Client: The target is a response regulator from a Chloroflexota bacterium: MRVTRYSVPEILVVEDDAAIRGLVTEVLRDDGYDVSEAANGVEALRVLGSHKPDLIVLDLMMPVMDGWTFVEECRRHKCCNEVPIVVTSASHDLPNTAERLRSYGVRTCLAKPFDVDGLLALVERYAPSAPAA

The starting nanobody is: QVQLVESGGGLVQAGGSLRLSCTASGRTFGLVRMAWFRQAPGKEREFLATVRWALGITYYMDSVKGRFTISRDKGKNTVYLQMDSLKPEDTAVYYCTALIVGRWLDVYWGQGTQVTVSS

Folding the sequences together gives this model.
Amino acid sequence: MRVTRYSVPEILVVEDDAAIRGLVTEVLRDDGYDVSEAANGVEALRVLGSHKPDLIVLDLMMPVMDGWTFVEECRRHKCCNEVPIVVTSASHDLPNTAERLRSYGVRTCLAKPFDVDGLLALVERYAPSAPAA
Amino acid sequence: QVQLVESGGGLVQAGGSLRLSCTASGRTFGLVRMAWFRQAPGKEREFLATVRWALGITYYMDSVKGRFTISRDKGKNTVYLQMDSLKPEDTAVYYCTALIVGRWLDVYWGQGTQVTVSS
């Protein structure tokens, strides 16, 4: 009994800045996650229409459809009710952001700019399919 | 398949130190982290510490933080656990694990190495 097998967890990364999105994607893939990407809330809703990720990492400030509107839409349509959401936000207004997010049922908020170990710790907490190993 | 071989366990007096090693061999492409667990007689296995393979980021449980240090040598596919200020409560079988990702996420376990801390 020397091996236990799990499905690979999938993270949906919703971030409009291509450089930030690429960095987050590569960091998560290096840590053993599958990653789906979306550049805005409309693209993110389309992904949720085809399948459910194990976690959403969501930027609040995006063009086309921002993260606030995305959360409202996905709750209304019940397409993300069982999917944990971790939000990223600029640090200037983080306390107000955290309070507003709790009213929407979002799990937690990570201030931008964020470090890699903080991101990985939150992702592991909310999207584990394997033990802490 | 992957094999994990632990070494470095033994008998040590309270306050002493030990360094455990664990080498992963075989089909190790996709190795994303290694970790240490322990199991004392009659108790459940306890997670202790982990190191993320690519970036070397570490995490520790509060029970060992400050006393134990996990590190890795990527070239040798080896993880280490430096255990300082050992207490009789640290007496356990220590297990190495490896998380390997390919089509599936596989967690491999070593056979364990005994650490006994005498008072």

Consultant: None of these binders has been made or tested, so every structure and binding effect is a prediction.

Client: Numbering each chain sequentially, binder W104 in CDR3 rests against target R5. What does W104Y do?

Consultant: Predicted binding is reduced, so the starting design remains the baseline. The variant has no reliable placement on the target, which leaves no contacts to explain the drop.

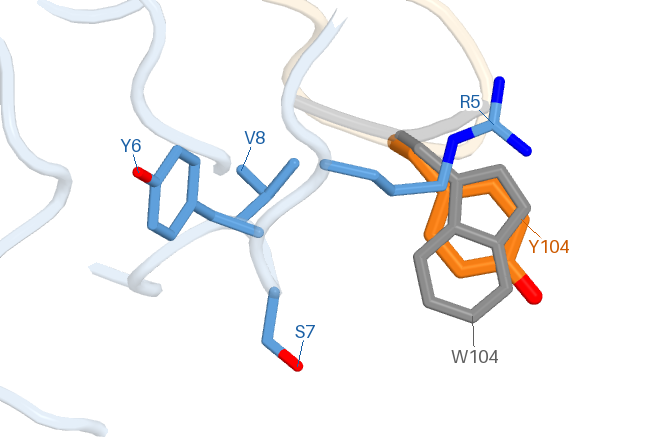
W104Y beside target R5, Y6, S7 and V8, with the old side chain gray, the new one orange and target residues blue. These views use one predicted model apiece and draw its polar contacts as dashes; the text goes by what most predictions agree on, which may be fewer bonds.

Client: What about V32Y, R33Y and R52M together? Binder V32 touches target D31 and G32. Both arginines form salt bridges with target D31 and E124, and binder R52 also meets target L120.

Consultant: Predicted affinity is lower, and the binding geometry is uncertain. Removing two positive charges from an acidic patch is a plausible cause, though the three changes cannot be separated.

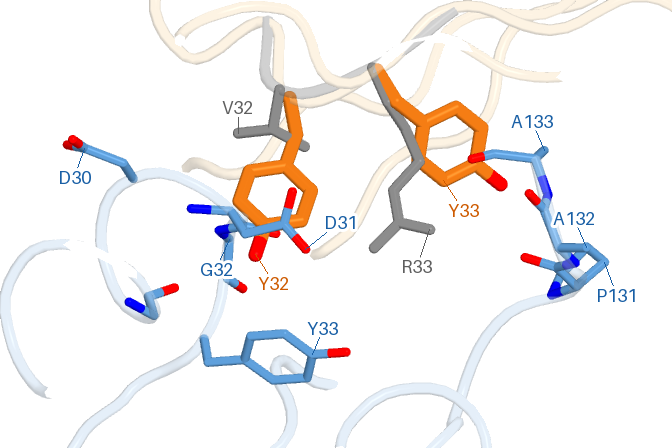
R33Y and V32Y laid onto the baseline's pose, near target D30, D31 and G32.

Client: Binder L105 makes a backbone hydrogen bond with target Y6 and nestles among target Y6, V8, P9 and A130. How does L105Y fare?

Consultant: It gives weaker predicted binding. No dependable pose emerges, but tyrosine may be too bulky for this largely nonpolar spot.

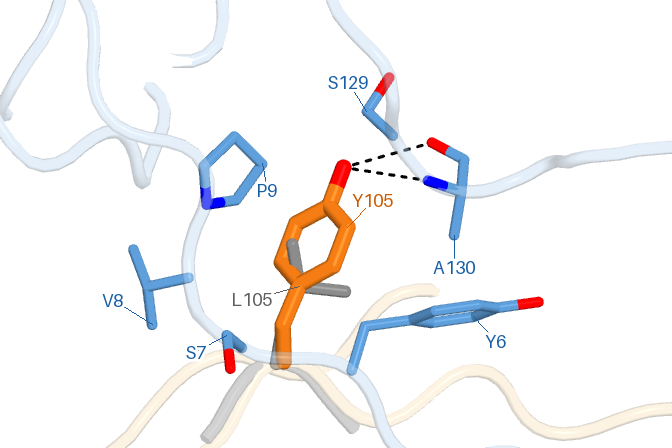
L105Y with target Y6, V8, P9 and A130.

Client: And D106E? Binder D106 touches target V3 and forms a salt bridge with target R5.

Consultant: Predicted binding is reduced. Glutamate keeps the charge, so its extra length may be the problem, although the pose is too uncertain to show that.

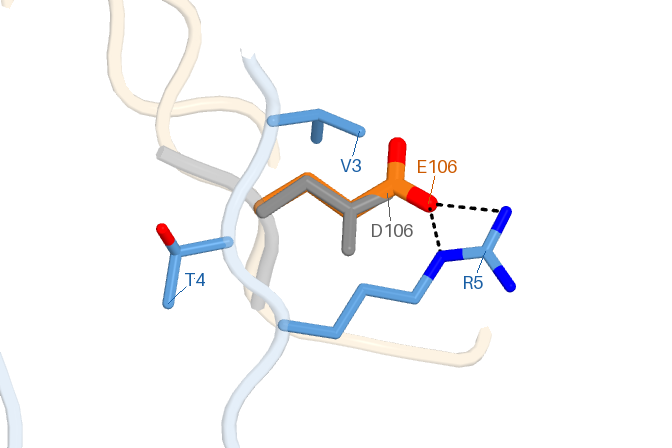
D106E with target V3, T4 and R5.

Client: R33K alters the CDR1 arginine that pairs with target D31 and E124. What happens?

Consultant: Predicted binding is essentially unchanged, and the baseline keeps arginine. Lysine may supply a similar charge, but its contacts cannot be assigned with confidence.

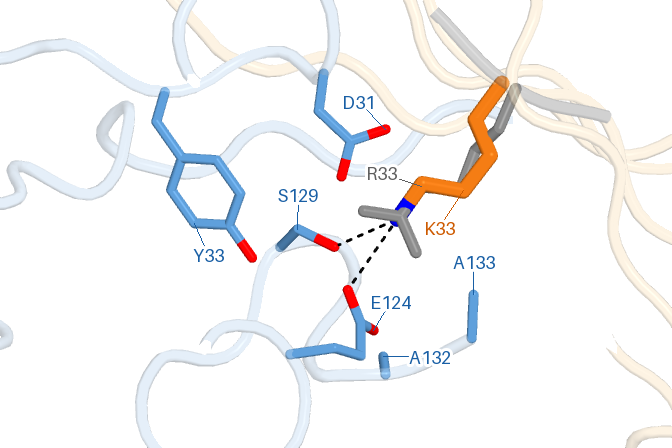
R33K with target D31, E124 and S129.

Client: Binder V101, in CDR3, lies against target G32. What comes of V101K?

Consultant: Predicted binding is much stronger, and this variant becomes the baseline. The lysine still touches target G32, while adding a hydrogen bond to the backbone of target Y33 and a salt bridge with target D34. Reaching an acid that valine cannot pair with probably drives the gain. Elsewhere, binder R33 gains a hydrogen bond to target S129, and binder L105 now meets target G32 and S129.

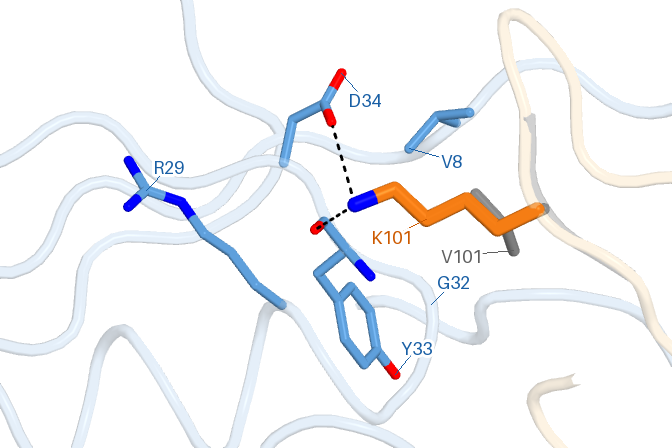
V101K with target G32, Y33 and D34.

Client: In this baseline, binder W104 contacts target R5 and S7. What does W104Y do here?

Consultant: It leaves predicted affinity about level, so tryptophan stays. Tyrosine keeps the contact with target R5 but loses target S7. The same change reduces predicted binding in the starting design, so its effect seems to depend on the surrounding interface.

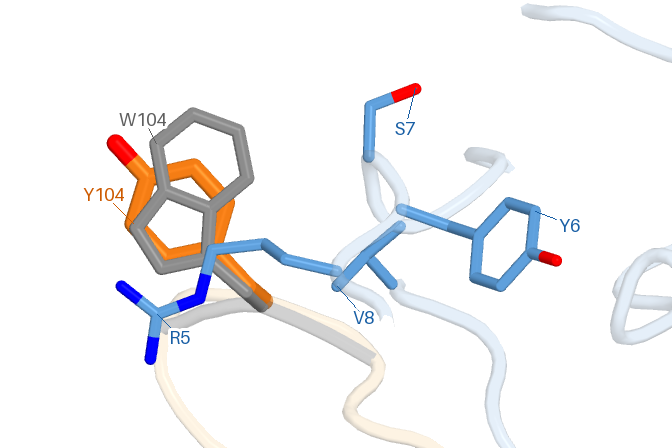
W104Y with target R5, Y6, S7 and V8.

Client: Take V32W, I57L and K101H. Binder V32 touches target D31 and G32, binder I57 touches target D117, and binder K101 engages target G32, Y33 and D34.

Consultant: Predicted binding is greatly reduced, with no trustworthy pose. Histidine is mostly uncharged at neutral pH and would probably give up the salt bridge to target D34, though the other changes may contribute.

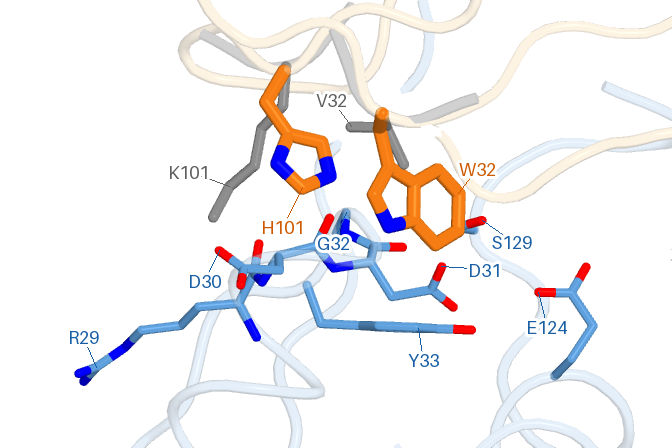
K101H and V32W laid onto the baseline's pose, near target D31, G32 and Y33.

Client: Binder R33 now has a salt bridge to target E124 and hydrogen bonds to target S129 and the backbone of target A133. How does R33K compare in this setting?

Consultant: There is no appreciable shift in predicted binding, and the baseline stands. Lysine retains only the bridge to target E124, suggesting that charge matters more here than arginine's extra hydrogen bonds.

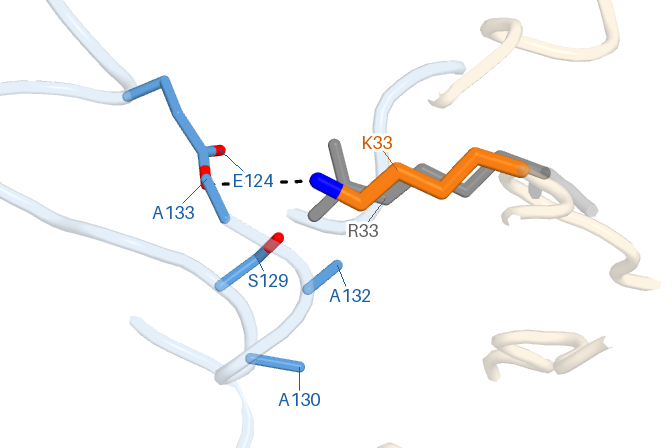
R33K with target E124, S129 and A133.

Client: What of I57H, L105T and V107M? Binder I57 meets target D117. Binder L105 and V107 pair backbone to backbone with target Y6 and T4, respectively, and between them touch target Y6, V8, G32, S129 and A133.

Consultant: This variant has far lower predicted affinity and cannot be placed reliably. Threonine may offer too little nonpolar surface at binder position 105, but no single change can be blamed.

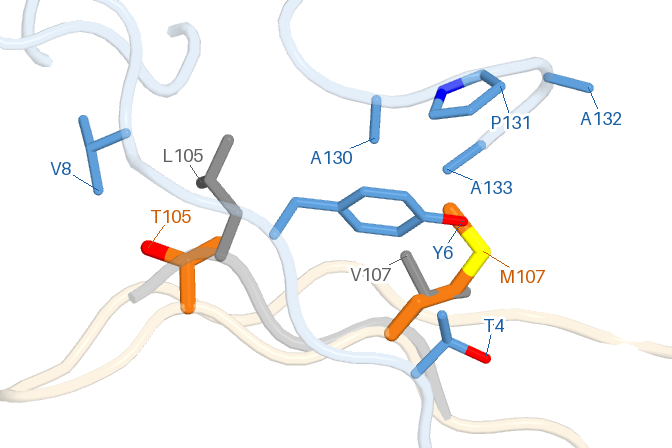
L105T and V107M laid onto the baseline's pose, near target T4, Y6 and V8.

Client: Consider R52Y, W104I and V107N. Binder R52 bridges to target D31 and touches target L120, while binder W104 lies on target R5 and S7. Binder V107 bonds to the backbone of target T4 and contacts target Y6 and A133.

Consultant: Predicted binding is much weaker, and the new contacts are unresolved. Losing an aromatic ring and a nonpolar side chain could loosen CDR3's hold on the target strand, and the tyrosine may also play a part.

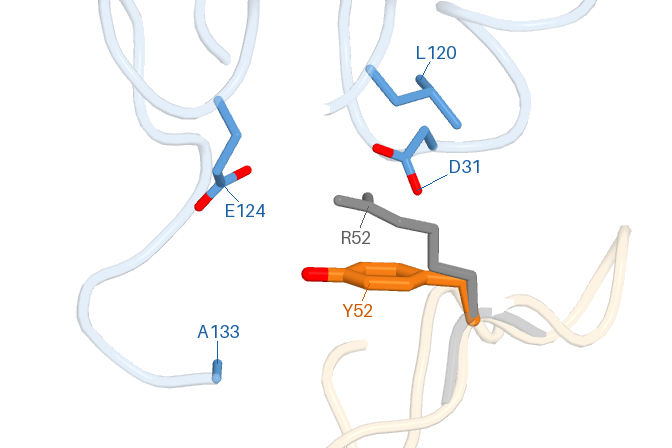
R52Y laid onto the baseline's pose, near target D31, L120 and E124.

Client: How about R33K, R52I and L105I? Binder R33 engages target E124, S129 and A133; binder R52 meets target D31 and L120; binder L105 contacts target Y6, V8, G32 and S129.

Consultant: Predicted binding is greatly improved, and all three changes enter the baseline. Binder K33 forms salt bridges with target D31 and E124, plus hydrogen bonds to target S129 and the backbone of target D31. Binder I52 rests on target D30 and D31, while binder I105 keeps its backbone bond and its contacts with target Y6 and V8.

A few contacts elsewhere disappear, but binder Y59 gains a hydrogen bond to target D31, and binder F47 reaches target E124. Since R33K alone makes little difference, its companions seem necessary. Perhaps removing binder R52 frees target D31 for binder K33 and Y59.

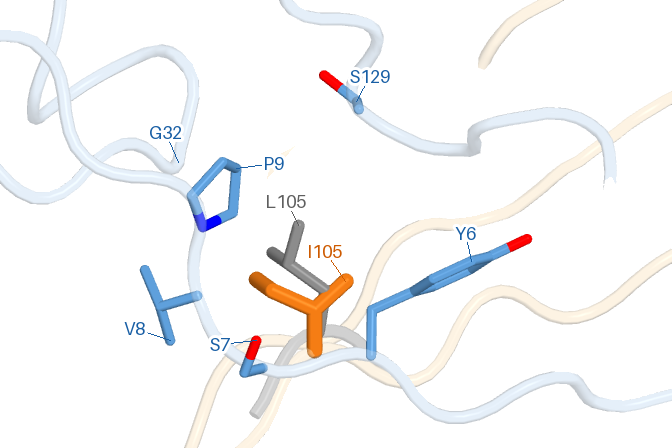
L105I with target Y6, V8, G32 and S129.

Client: What follows from I52R, Y59V and I105L? Binder I52 and I105 have the contacts just described. Binder Y59 hydrogen-bonds to target D31 and E124 and lies across target D117, L120 and A121.

Consultant: Predicted affinity is sharply lower. Binder V59 makes no lasting contact, while binder L105 regains target G32 and S129. Binder R52 reclaims its salt bridge with target D31, and binder K33 loses that partner. This fits competition for one acid, although losing the tyrosine could matter as much.

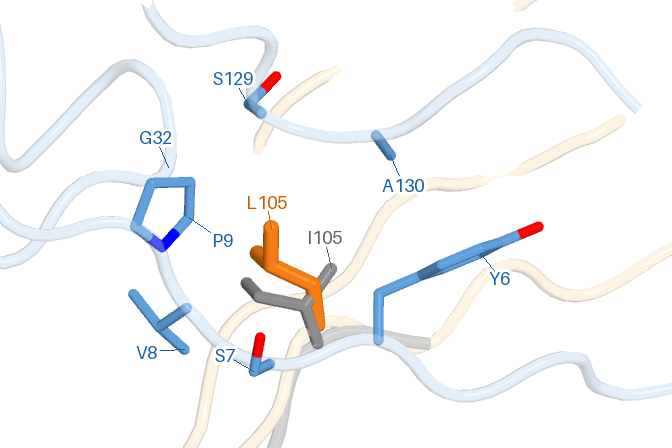
I105L with target Y6, V8, G32 and S129.

Client: And Y59N, I105L and V107I? Binder Y59 spans target D31 and the helix carrying target E124, binder I105 sits on target Y6 and V8, and binder V107 engages target T4, Y6 and A130.

Consultant: The result is much weaker predicted binding. Binder I107 keeps valine's contacts and binder L105 keeps the backbone bond, but binder N59 has no stable hold on the target. Binder K33 also loses its bond to the backbone of target D31, and binder F47 leaves target E124. Loss of the tyrosine is a likely cause, though it is not isolated.

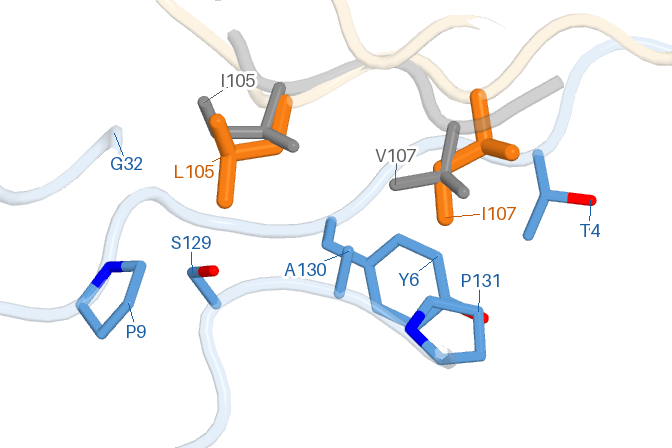
I105L and V107I with target T4, Y6, P9 and A130.

Client: Suppose the changes are L55S, Y59F and W104Y. Binder L55 only grazes target D30, binder Y59 hydrogen-bonds to target D31 and E124, and binder W104 touches target R5 and S7.

Consultant: Predicted binding is reduced. Binder S55 stays at the fringe, and binder Y104 keeps only target R5. Binder F59 still covers target D117, L120 and A121, but without a hydroxyl it loses the hydrogen bonds. The drop is smaller than in the variants with valine or asparagine there, which suggests that ring and hydroxyl both contribute, though the accompanying changes differ.

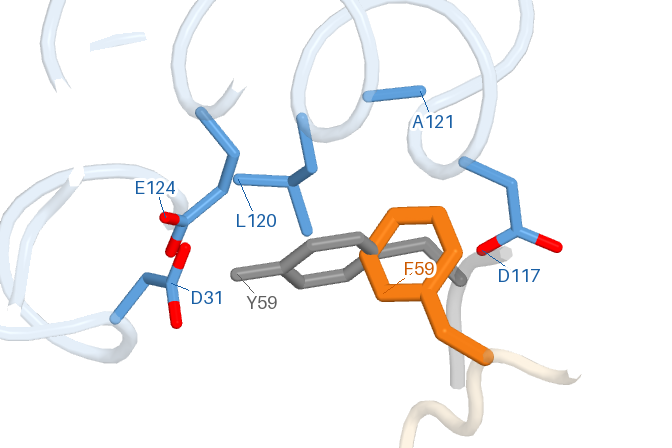
Y59F with target D31, D117, L120, A121 and E124.

Client: What do Y59E, L99F and K101G do? Binder Y59 sits among target D31, D117 and E124, and binder L99 just brushes target S129. Binder K101 touches target V8 and G32 and bridges to target D34.

Consultant: Predicted affinity is far lower, and no convincing pose remains. Glutamate would probably be repelled by those acids, and glycine cannot make the salt bridge. The phenylalanine's own effect cannot be read from this variant.

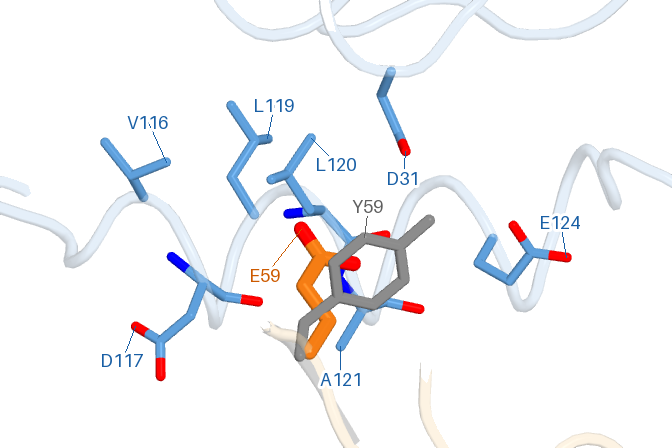
Y59E laid onto the baseline's pose, near target D31, D117 and E124.

Client: How do L99F, K101R and R103Q fare? Binder L99 and R103 make only glancing contact with target S129 and V8, respectively, while binder K101 engages target V8, G32 and D34.

Consultant: Predicted binding is improved, making this the baseline. Binder F99 settles against target S129 and A130, binder R101 keeps target V8 and the bridge to target D34, and binder Q103 remains peripheral. Binder L55, I57 and W109 gain packing against target D30, V116 and R2, respectively, though binder I105 loses its packing against target Y6. The larger ring may fill spare room while the charge pair survives, but the credit belongs to the combination.

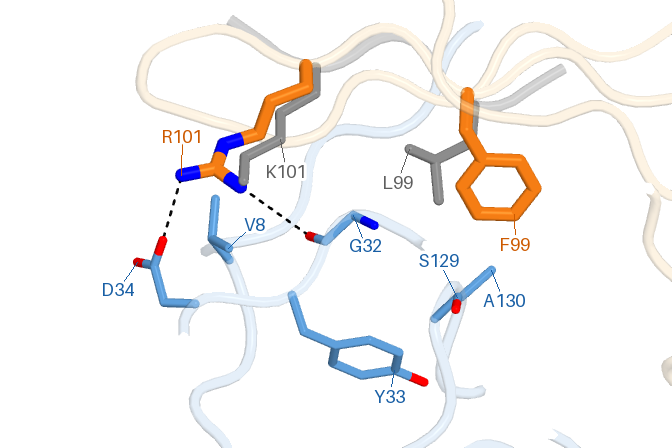
K101R and L99F with target V8, D34, S129 and A130.

Client: Which design comes out best overall?

Consultant: The one carrying R33K, R52I, L99F, V101R, R103Q and L105I. Its interface is modelled with confidence, and its predicted binding is much stronger than the starting design's. Its sequence is: QVQLVESGGGLVQAGGSLRLSCTASGRTFGLVKMAWFRQAPGKEREFLATVIWALGITYYMDSVKGRFTISRDKGKNTVYLQMDSLKPEDTAVYYCTAFIRGQWIDVYWGQGTQVTVSS

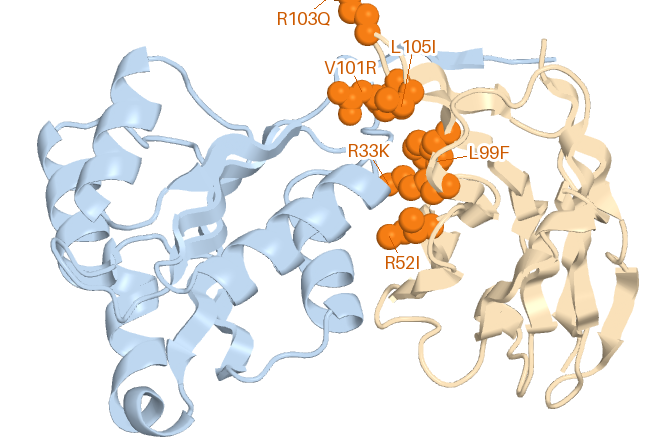
The whole final complex, with the target pale blue, the binder pale orange and side chains that differ from the start as orange spheres.

Client: So what does this target want from a binder?

Consultant: The predictions favor well-placed positive charges: lysine or arginine at binder position 101 for target D34, and lysine at binder position 33 for target D31 and E124, accompanied by isoleucine at binder position 52. They favor tyrosine at binder position 59, with its ring on the target helix and its hydroxyl among the acids.

Along the target strand, the modelled interface rests on backbone bonds from binder I105, V107 and W109 to target Y6, T4 and R2. The favored binder side chains there are branched and nonpolar at 105 and 107, aromatic at 104, and aspartate at 106, facing target R5. Nearby, phenylalanine at binder position 99 fits against target S129 and A130.

In the binder, the predictions argue against tyrosine at 105 and glutamate at 106. Less directly, because the evidence comes from combined changes, they also argue against a small or acidic residue at 59, polar residues at 105 or 107, and giving up the charge at 33 or 101.